Redesigning a nanobody against the ribosomal silencing factor RsfS

The target was RsfS from Atribacterota: MNPKEKCLIVLEVADEKKMQDVVVLDLRNVFPVADYWIIGSAATFIQTKAIAEEIKKTLDSYSVQPFHIEGFDAGEWILMDYGDVIVHIFREEERQYYQLEKLWRNALLVYSKELQVNKFNEID

The starting binder was a nanobody: QLQLVESGGGLVQAGGSMRLSCAASRNIDGYVVGWHRQAPGKQRELVAKIYEDYIYYADSVKGRFTISRDNTKNTVYLQMNSLKVEDTAVYYCAAHDRRRWQYYWGQGTQVTVSS

All structures and binding effects described here were inferred by computation, and none was observed in an experiment. Residues are numbered sequentially along each chain, without an antibody numbering scheme.

The site on RsfS combined loops and strands. One loop presented the hydrophobic run Phe31, Pro32 and Val33, and another held Gly83 and Asp84. The strands supplied Trp37, Phe67, His68, Trp77 and Leu79, along with the acidic Glu70 and Asp81. The nanobody met this surface with its three binding loops, CDR1 to CDR3, and part of its framework. Each mutant was made from, and compared with, the best design up to that point, called the parent sequence.

The first substitution, Y54R, replaced a CDR2 tyrosine that lay against the target's Phe67. The mutant outperformed the starting design in silico and became the parent sequence. Arg54 kept the contact with Phe67 and added a hydrogen bond to its backbone. Arginine has a hydrocarbon stem that can rest on a ring and a tip that donates hydrogen bonds, and the added bond probably accounted for the gain.

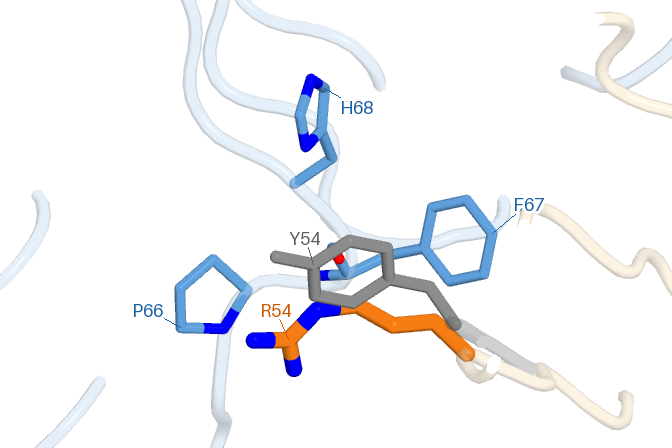
Y54R is shown with the old side chain in gray, the new one in orange, and the target's Pro66, Phe67 and His68 in blue. In every panel, a dashed line is a polar contact in that particular model; only those that persist from model to model count as bonds in the text.

Nearby in CDR2, Y51V put a valine in place of a tyrosine that touched the target's Phe67 and His68. This mutant ranked worse and was set aside. Val51 only grazed His68 and Asp81, the binder's Lys49 lost its contact with Phe67, and the binder's Glu52 ended up close to the like-charged Glu70 of the target. Valine was probably too short to fill the space the ring had occupied.

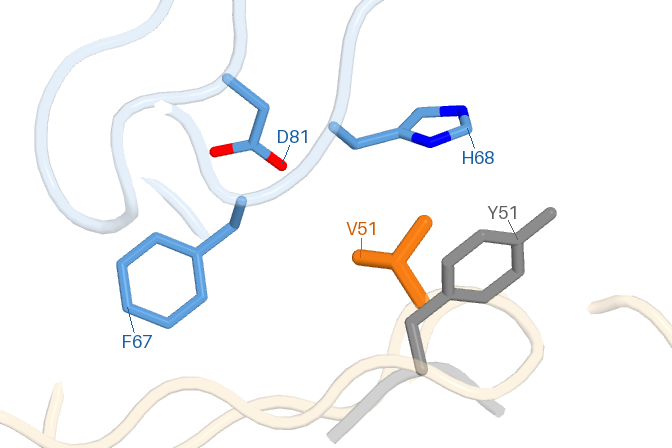
Y51V is shown beside the target's Phe67, His68 and Asp81.

Y56N changed another CDR2 tyrosine, which rested on the target's Phe67, Gly83 and Asp84 and formed a hydrogen bond with Asp84. It ranked far worse than the parent sequence, so Tyr56 stayed. The mutant could not be placed on the target with confidence, leaving no reliable contacts to read. Asparagine can form hydrogen bonds, but it presumably lacked the reach and broad face of tyrosine.

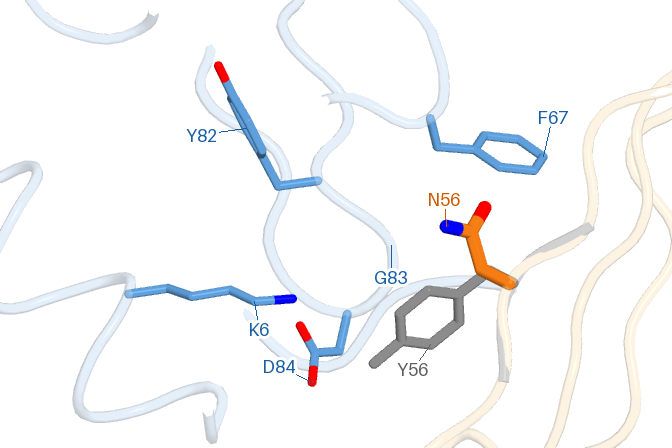
Y56N is laid onto the parent sequence's pose, near the target's Phe67, Gly83 and Asp84.

In CDR3, His96 sat against the target's Phe31 and Val33, and H96Q exchanged it for glutamine. The ranking was about the same, and the substitution was not kept. Gln96 touched the same residues, while the binder's Tyr103 picked up a contact with Phe31. Trading one polar side chain for another of similar size apparently mattered little to this hydrophobic loop.

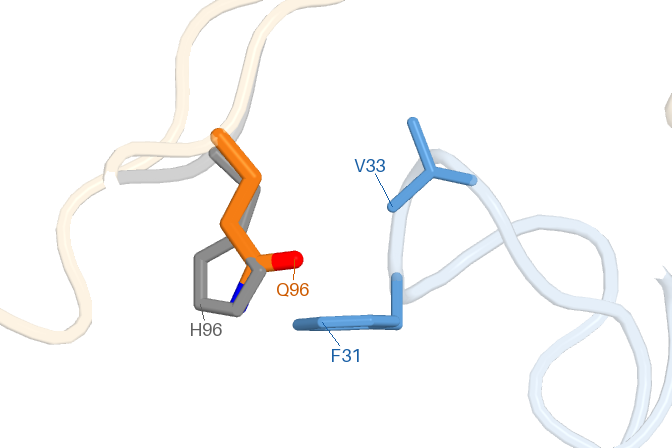
H96Q is shown with the target's Phe31 and Val33.

Y56L returned to the binder's Tyr56, with its contacts to the target's Phe67, Gly83 and Asp84. The mutant underperformed in silico by a wide margin and was dropped. Its position on the target was too uncertain to interpret. Leucine is hydrophobic but has neither a flat ring nor a hydroxyl, which suggested that a greasy side chain alone was not enough here.

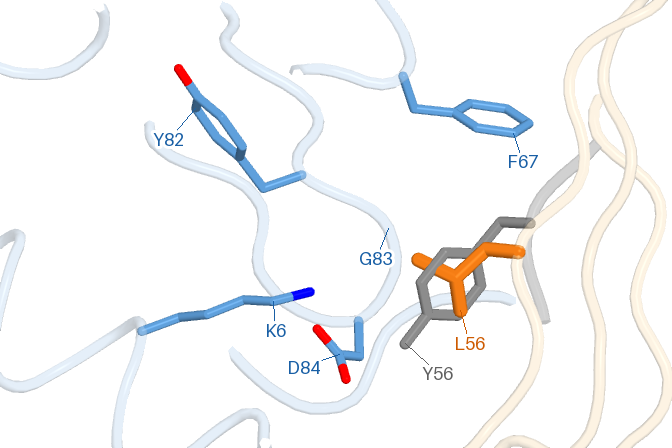
Y56L is shown among the target's Lys6, Phe67, Tyr82, Gly83 and Asp84.

With Y51I, isoleucine replaced the binder tyrosine that leaned on the target's Phe67 and His68. The result ranked far worse, and Tyr51 remained. Ile51 reached Phe67 but not His68. As with valine, a branched aliphatic side chain seemed a poor substitute for an aromatic one beside these rings, although the contacts did not explain why isoleucine cost more.

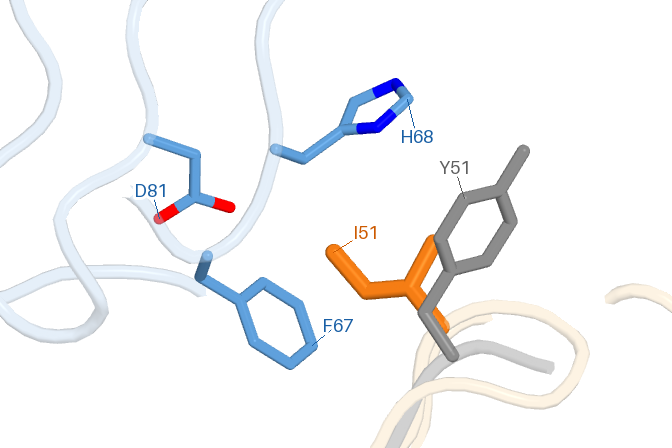
Y51I is shown next to the target's Phe67, His68 and Asp81.

K49Y altered a CDR2 lysine that formed a salt bridge with the target's Asp81, donated hydrogen bonds to the backbone of Val33 and Gly83, and lay against Val33, Phe67 and Gly83. The mutant heavily underperformed the parent sequence in silico and was discarded. No dependable arrangement of the complex emerged. Lysine's small, charged tip can serve several oxygen atoms at once, something a bulky, neutral ring probably could not do.

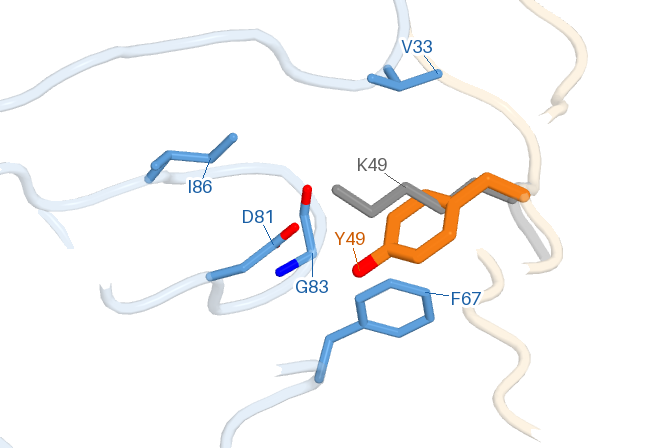
K49Y is overlaid on the parent sequence's pose, with the target's Val33, Phe67, Asp81, Gly83 and Ile86.

I50E placed a negative charge in CDR2, where the isoleucine had only brushed the target's Phe67. It ranked worse and was not carried forward. Glu50 was just as peripheral, and the binder's Trp101 gained a contact with the target's Leu103, so the contacts did not account for the decline. Glutamate may have disturbed the nanobody's own packing or been unwelcome near an acidic surface.

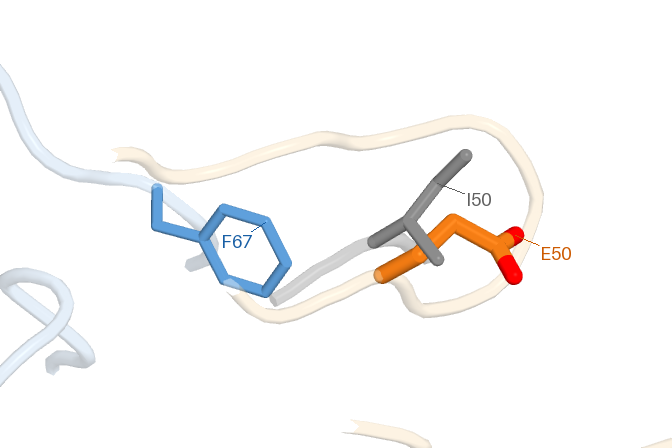
I50E is shown with the target's Phe67.

In CDR1, V32M lengthened a side chain that touched the target's Val33. The mutant ranked about level with the parent sequence, which stayed unchanged. Met32 kept that contact and also reached the target's Phe67. The extra packing may have been offset by the cost of holding a flexible side chain still.

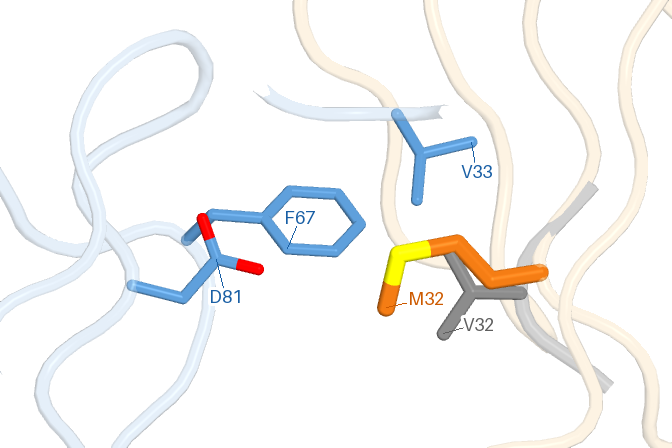
V32M is shown near the target's Val33, Phe67 and Asp81.

K49V swapped valine for the binder lysine that linked the target's Asp81 with the backbone of Val33 and Gly83. It ranked far worse, and Lys49 was retained. The prediction again failed to settle on a trustworthy complex. Since a small hydrophobic residue and a large aromatic one had both fared poorly, the likeliest cause was the loss of lysine's charge and hydrogen bonds.

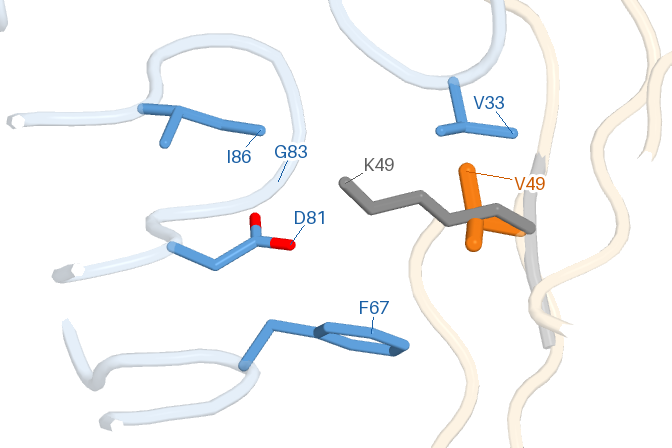
K49V is laid onto the parent sequence's pose, beside the target's Val33, Asp81 and Gly83.

Y103F removed the hydroxyl from a CDR3 tyrosine that lay against the target's Pro32 and Trp104. The ranking hardly moved, and the substitution was not adopted. The binder's Phe103 kept those contacts and also touched the target's Phe31. The hydroxyl therefore seemed to contribute little.

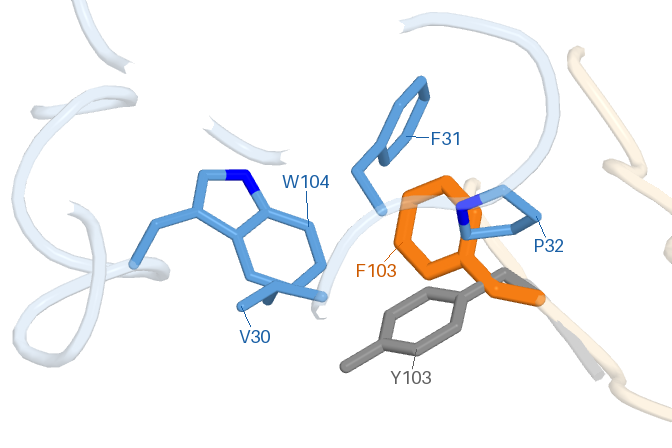
Y103F is shown with the target's Val30, Phe31, Pro32 and Trp104.

Y56S put serine where the binder's tyrosine spanned the target's Phe67, Gly83 and Asp84. This mutant underperformed sharply in silico and was rejected. Ser56 touched only Phe67, and a new contact between the binder's Asp59 and the target's Met1 did not compensate. Serine also carries a hydroxyl, but probably held it too close to the backbone to reach Asp84.

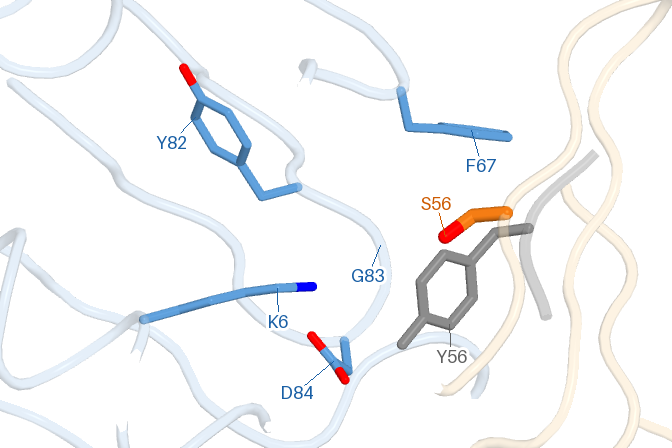
Y56S is shown facing the target's Phe67, Gly83 and Asp84.

Y56D introduced aspartate at the same position, in place of the tyrosine that covered the target's Phe67 and Gly83 and bonded to Asp84. It too ranked far worse, leaving the parent sequence as it was. There was no reliable placement to inspect. Repulsion from Asp84 may have contributed, but neutral replacements had also done badly, so the missing tyrosine was the simpler explanation.

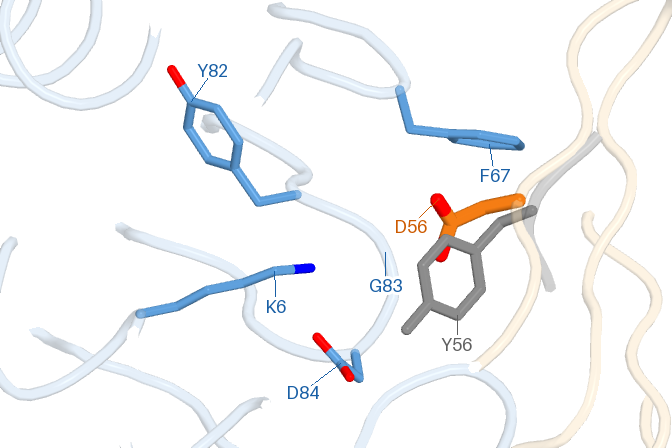
Y56D is shown with the target's Lys6, Phe67, Tyr82, Gly83 and Asp84.

H96M gave CDR3 a methionine where histidine had touched the target's Phe31 and Val33. The mutant ranked better, and H96M joined Y54R in the parent sequence. Met96 had the same partners, while the binder's Tyr103 gained contact with the target's Phe31 and lost it with Trp104. Given that polar glutamine had made no difference, a pliable, nonpolar side chain probably suited this hydrophobic loop better.

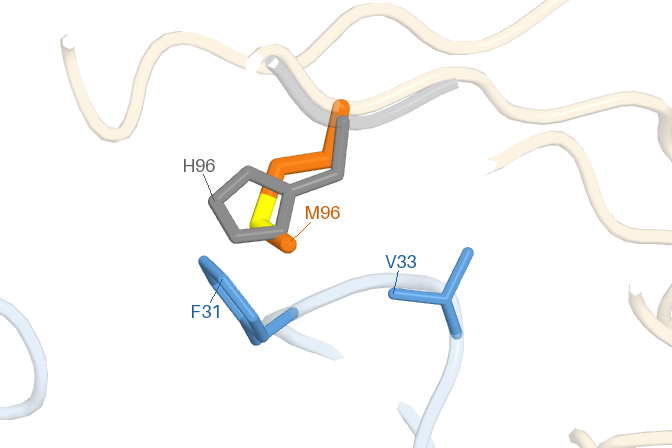
H96M is shown against the target's Phe31 and Val33.

W101L shrank a CDR3 tryptophan that, in this parent sequence, nestled among the target's Phe31, Trp37, Trp77 and Leu79. It underperformed in silico and was not kept. Leu101 retained only Trp77. The binder's Met96 and Arg100 gained contacts with Trp37, and its Arg98 with Glu70, but its Leu46 came away from Asp84 and its Arg54 from His68. Leucine was probably too small to cover so wide a hydrophobic patch.

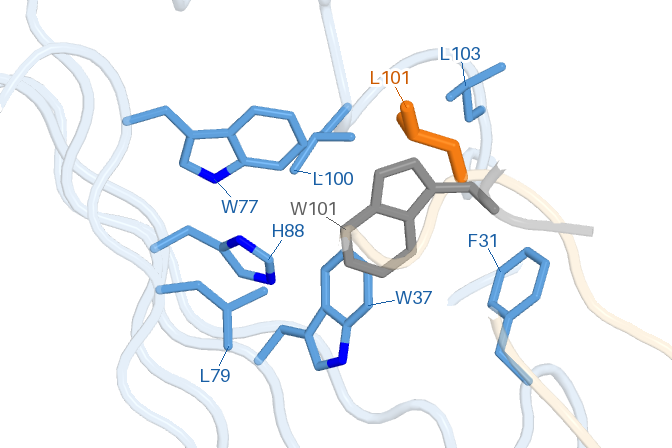
W101L is shown among target residues including Phe31, Trp37, Trp77 and Leu79.

R54N replaced the binder's Arg54, which by then lay against the target's Phe67 and His68 and formed a hydrogen bond with His68. The two designs ranked about equally, and arginine stayed. Asn54 touched Phe67 and bonded to its backbone, as arginine had first done. This suggested that a hydrogen bond to that strand mattered more than length or positive charge.

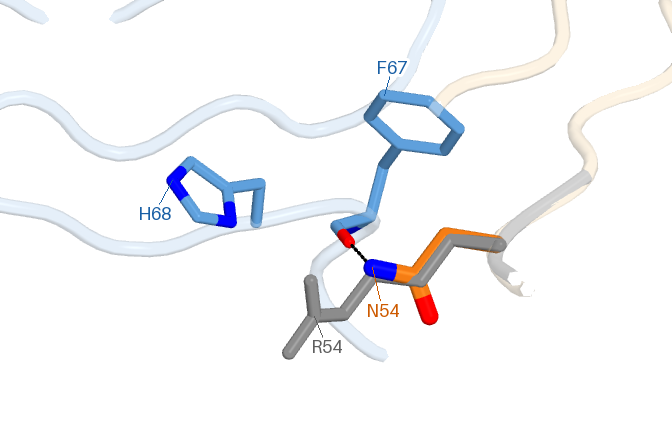
R54N is shown beside the target's Phe67 and His68.

Y103G removed the whole side chain of the binder's Tyr103, then in contact with the target's Phe31 and Pro32. The mutant outperformed the parent sequence in silico and took its place. Gly103 only skimmed Pro32, but in the binder's framework His36 now packed against the target's Val33, and Trp105 against Phe31. Removing the ring, which phenylalanine had preserved, may have let these neighbors settle closer to the target loop, or glycine may have eased the CDR3 backbone.

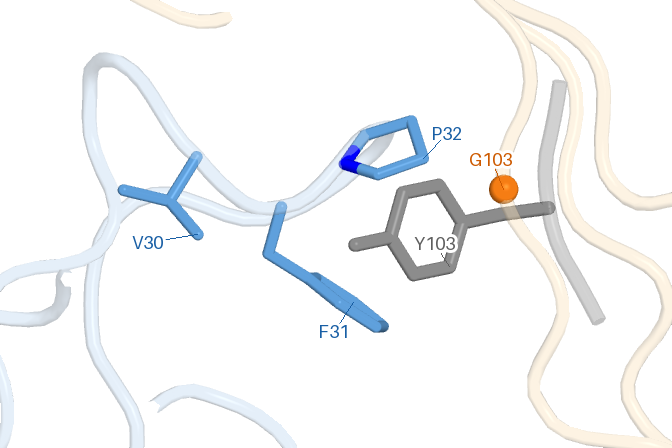
Y103G is shown with the target's Val30, Phe31 and Pro32.

W101L was then made in the parent sequence carrying Gly103, where the binder's tryptophan still touched the target's Phe31, Trp37, Trp77 and Leu79. Once more it ranked worse, and Trp101 was kept. Leu101 again held only Trp77. New contacts formed from the binder's Val32, Met96 and Arg99 to the target's Phe67, Trp104 and Glu70, respectively, while framework contacts to the target's Val33, Asp84 and Met1 were lost. A similar result in two backgrounds strengthened the inference that this patch needed a broad side chain.

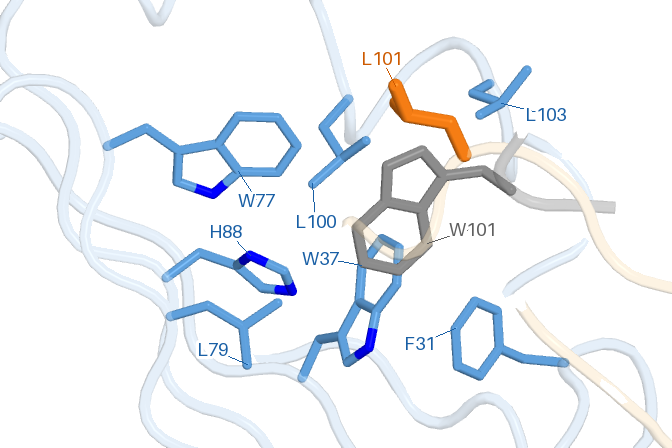
W101L is shown with the target's Phe31, Trp37, Trp77, Leu79 and their neighbors.

R99S changed a CDR3 arginine that had no consistent contact with the target. The ranking was essentially unchanged, and the substitution was left out. Ser99 found no lasting partner either, though the binder's Arg44 gained a contact with the target's Asn29. Position 99 probably lay outside the working interface.

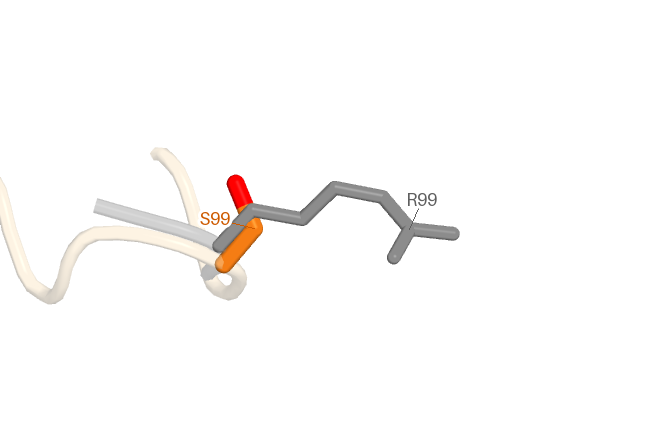
R99S is shown with no target residue close enough to be drawn.

The best design overall was Y54R/H96M/Y103G, which ranked far better than the starting nanobody and had a confidently predicted interface.

Its sequence was: QLQLVESGGGLVQAGGSMRLSCAASRNIDGYVVGWHRQAPGKQRELVAKIYEDRIYYADSVKGRFTISRDNTKNTVYLQMNSLKVEDTAVYYCAAMDRRRWQGYWGQGTQVTVSS

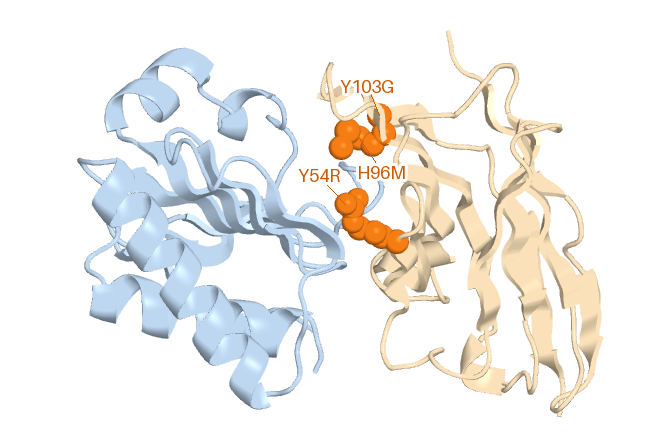
The whole final complex is shown with the target in pale blue, the binder in pale orange, and the Y54R/H96M/Y103G substitutions as orange spheres.

Around the target's Phe67, Asp81 and Asp84, the predictions favored a particular set of CDR2 side chains. Lys49 supplied a positive charge for Asp81 and hydrogen bonds to the target backbone, Tyr51 laid a ring against Phe67 and His68, and Tyr56 stretched from Phe67 to Asp84. At binder position 54, they favored a hydrogen bond donor able to engage the strand bearing Phe67, with arginine and asparagine serving about equally.

On the hydrophobic side of the site, the predictions favored nonpolar methionine at binder position 96 against the target's Phe31 and Val33, and a large tryptophan at 101 across Trp37, Trp77 and Leu79. Glycine was preferred at 103, with the framework's His36 and Trp105 lying against the target loop, although those framework residues were never varied. The changes to avoid, by these predictions, were removing the charge at binder position 49, placing an acid at 50, trading the rings at 51 or 56 for smaller nonaromatic side chains, and shrinking Trp101.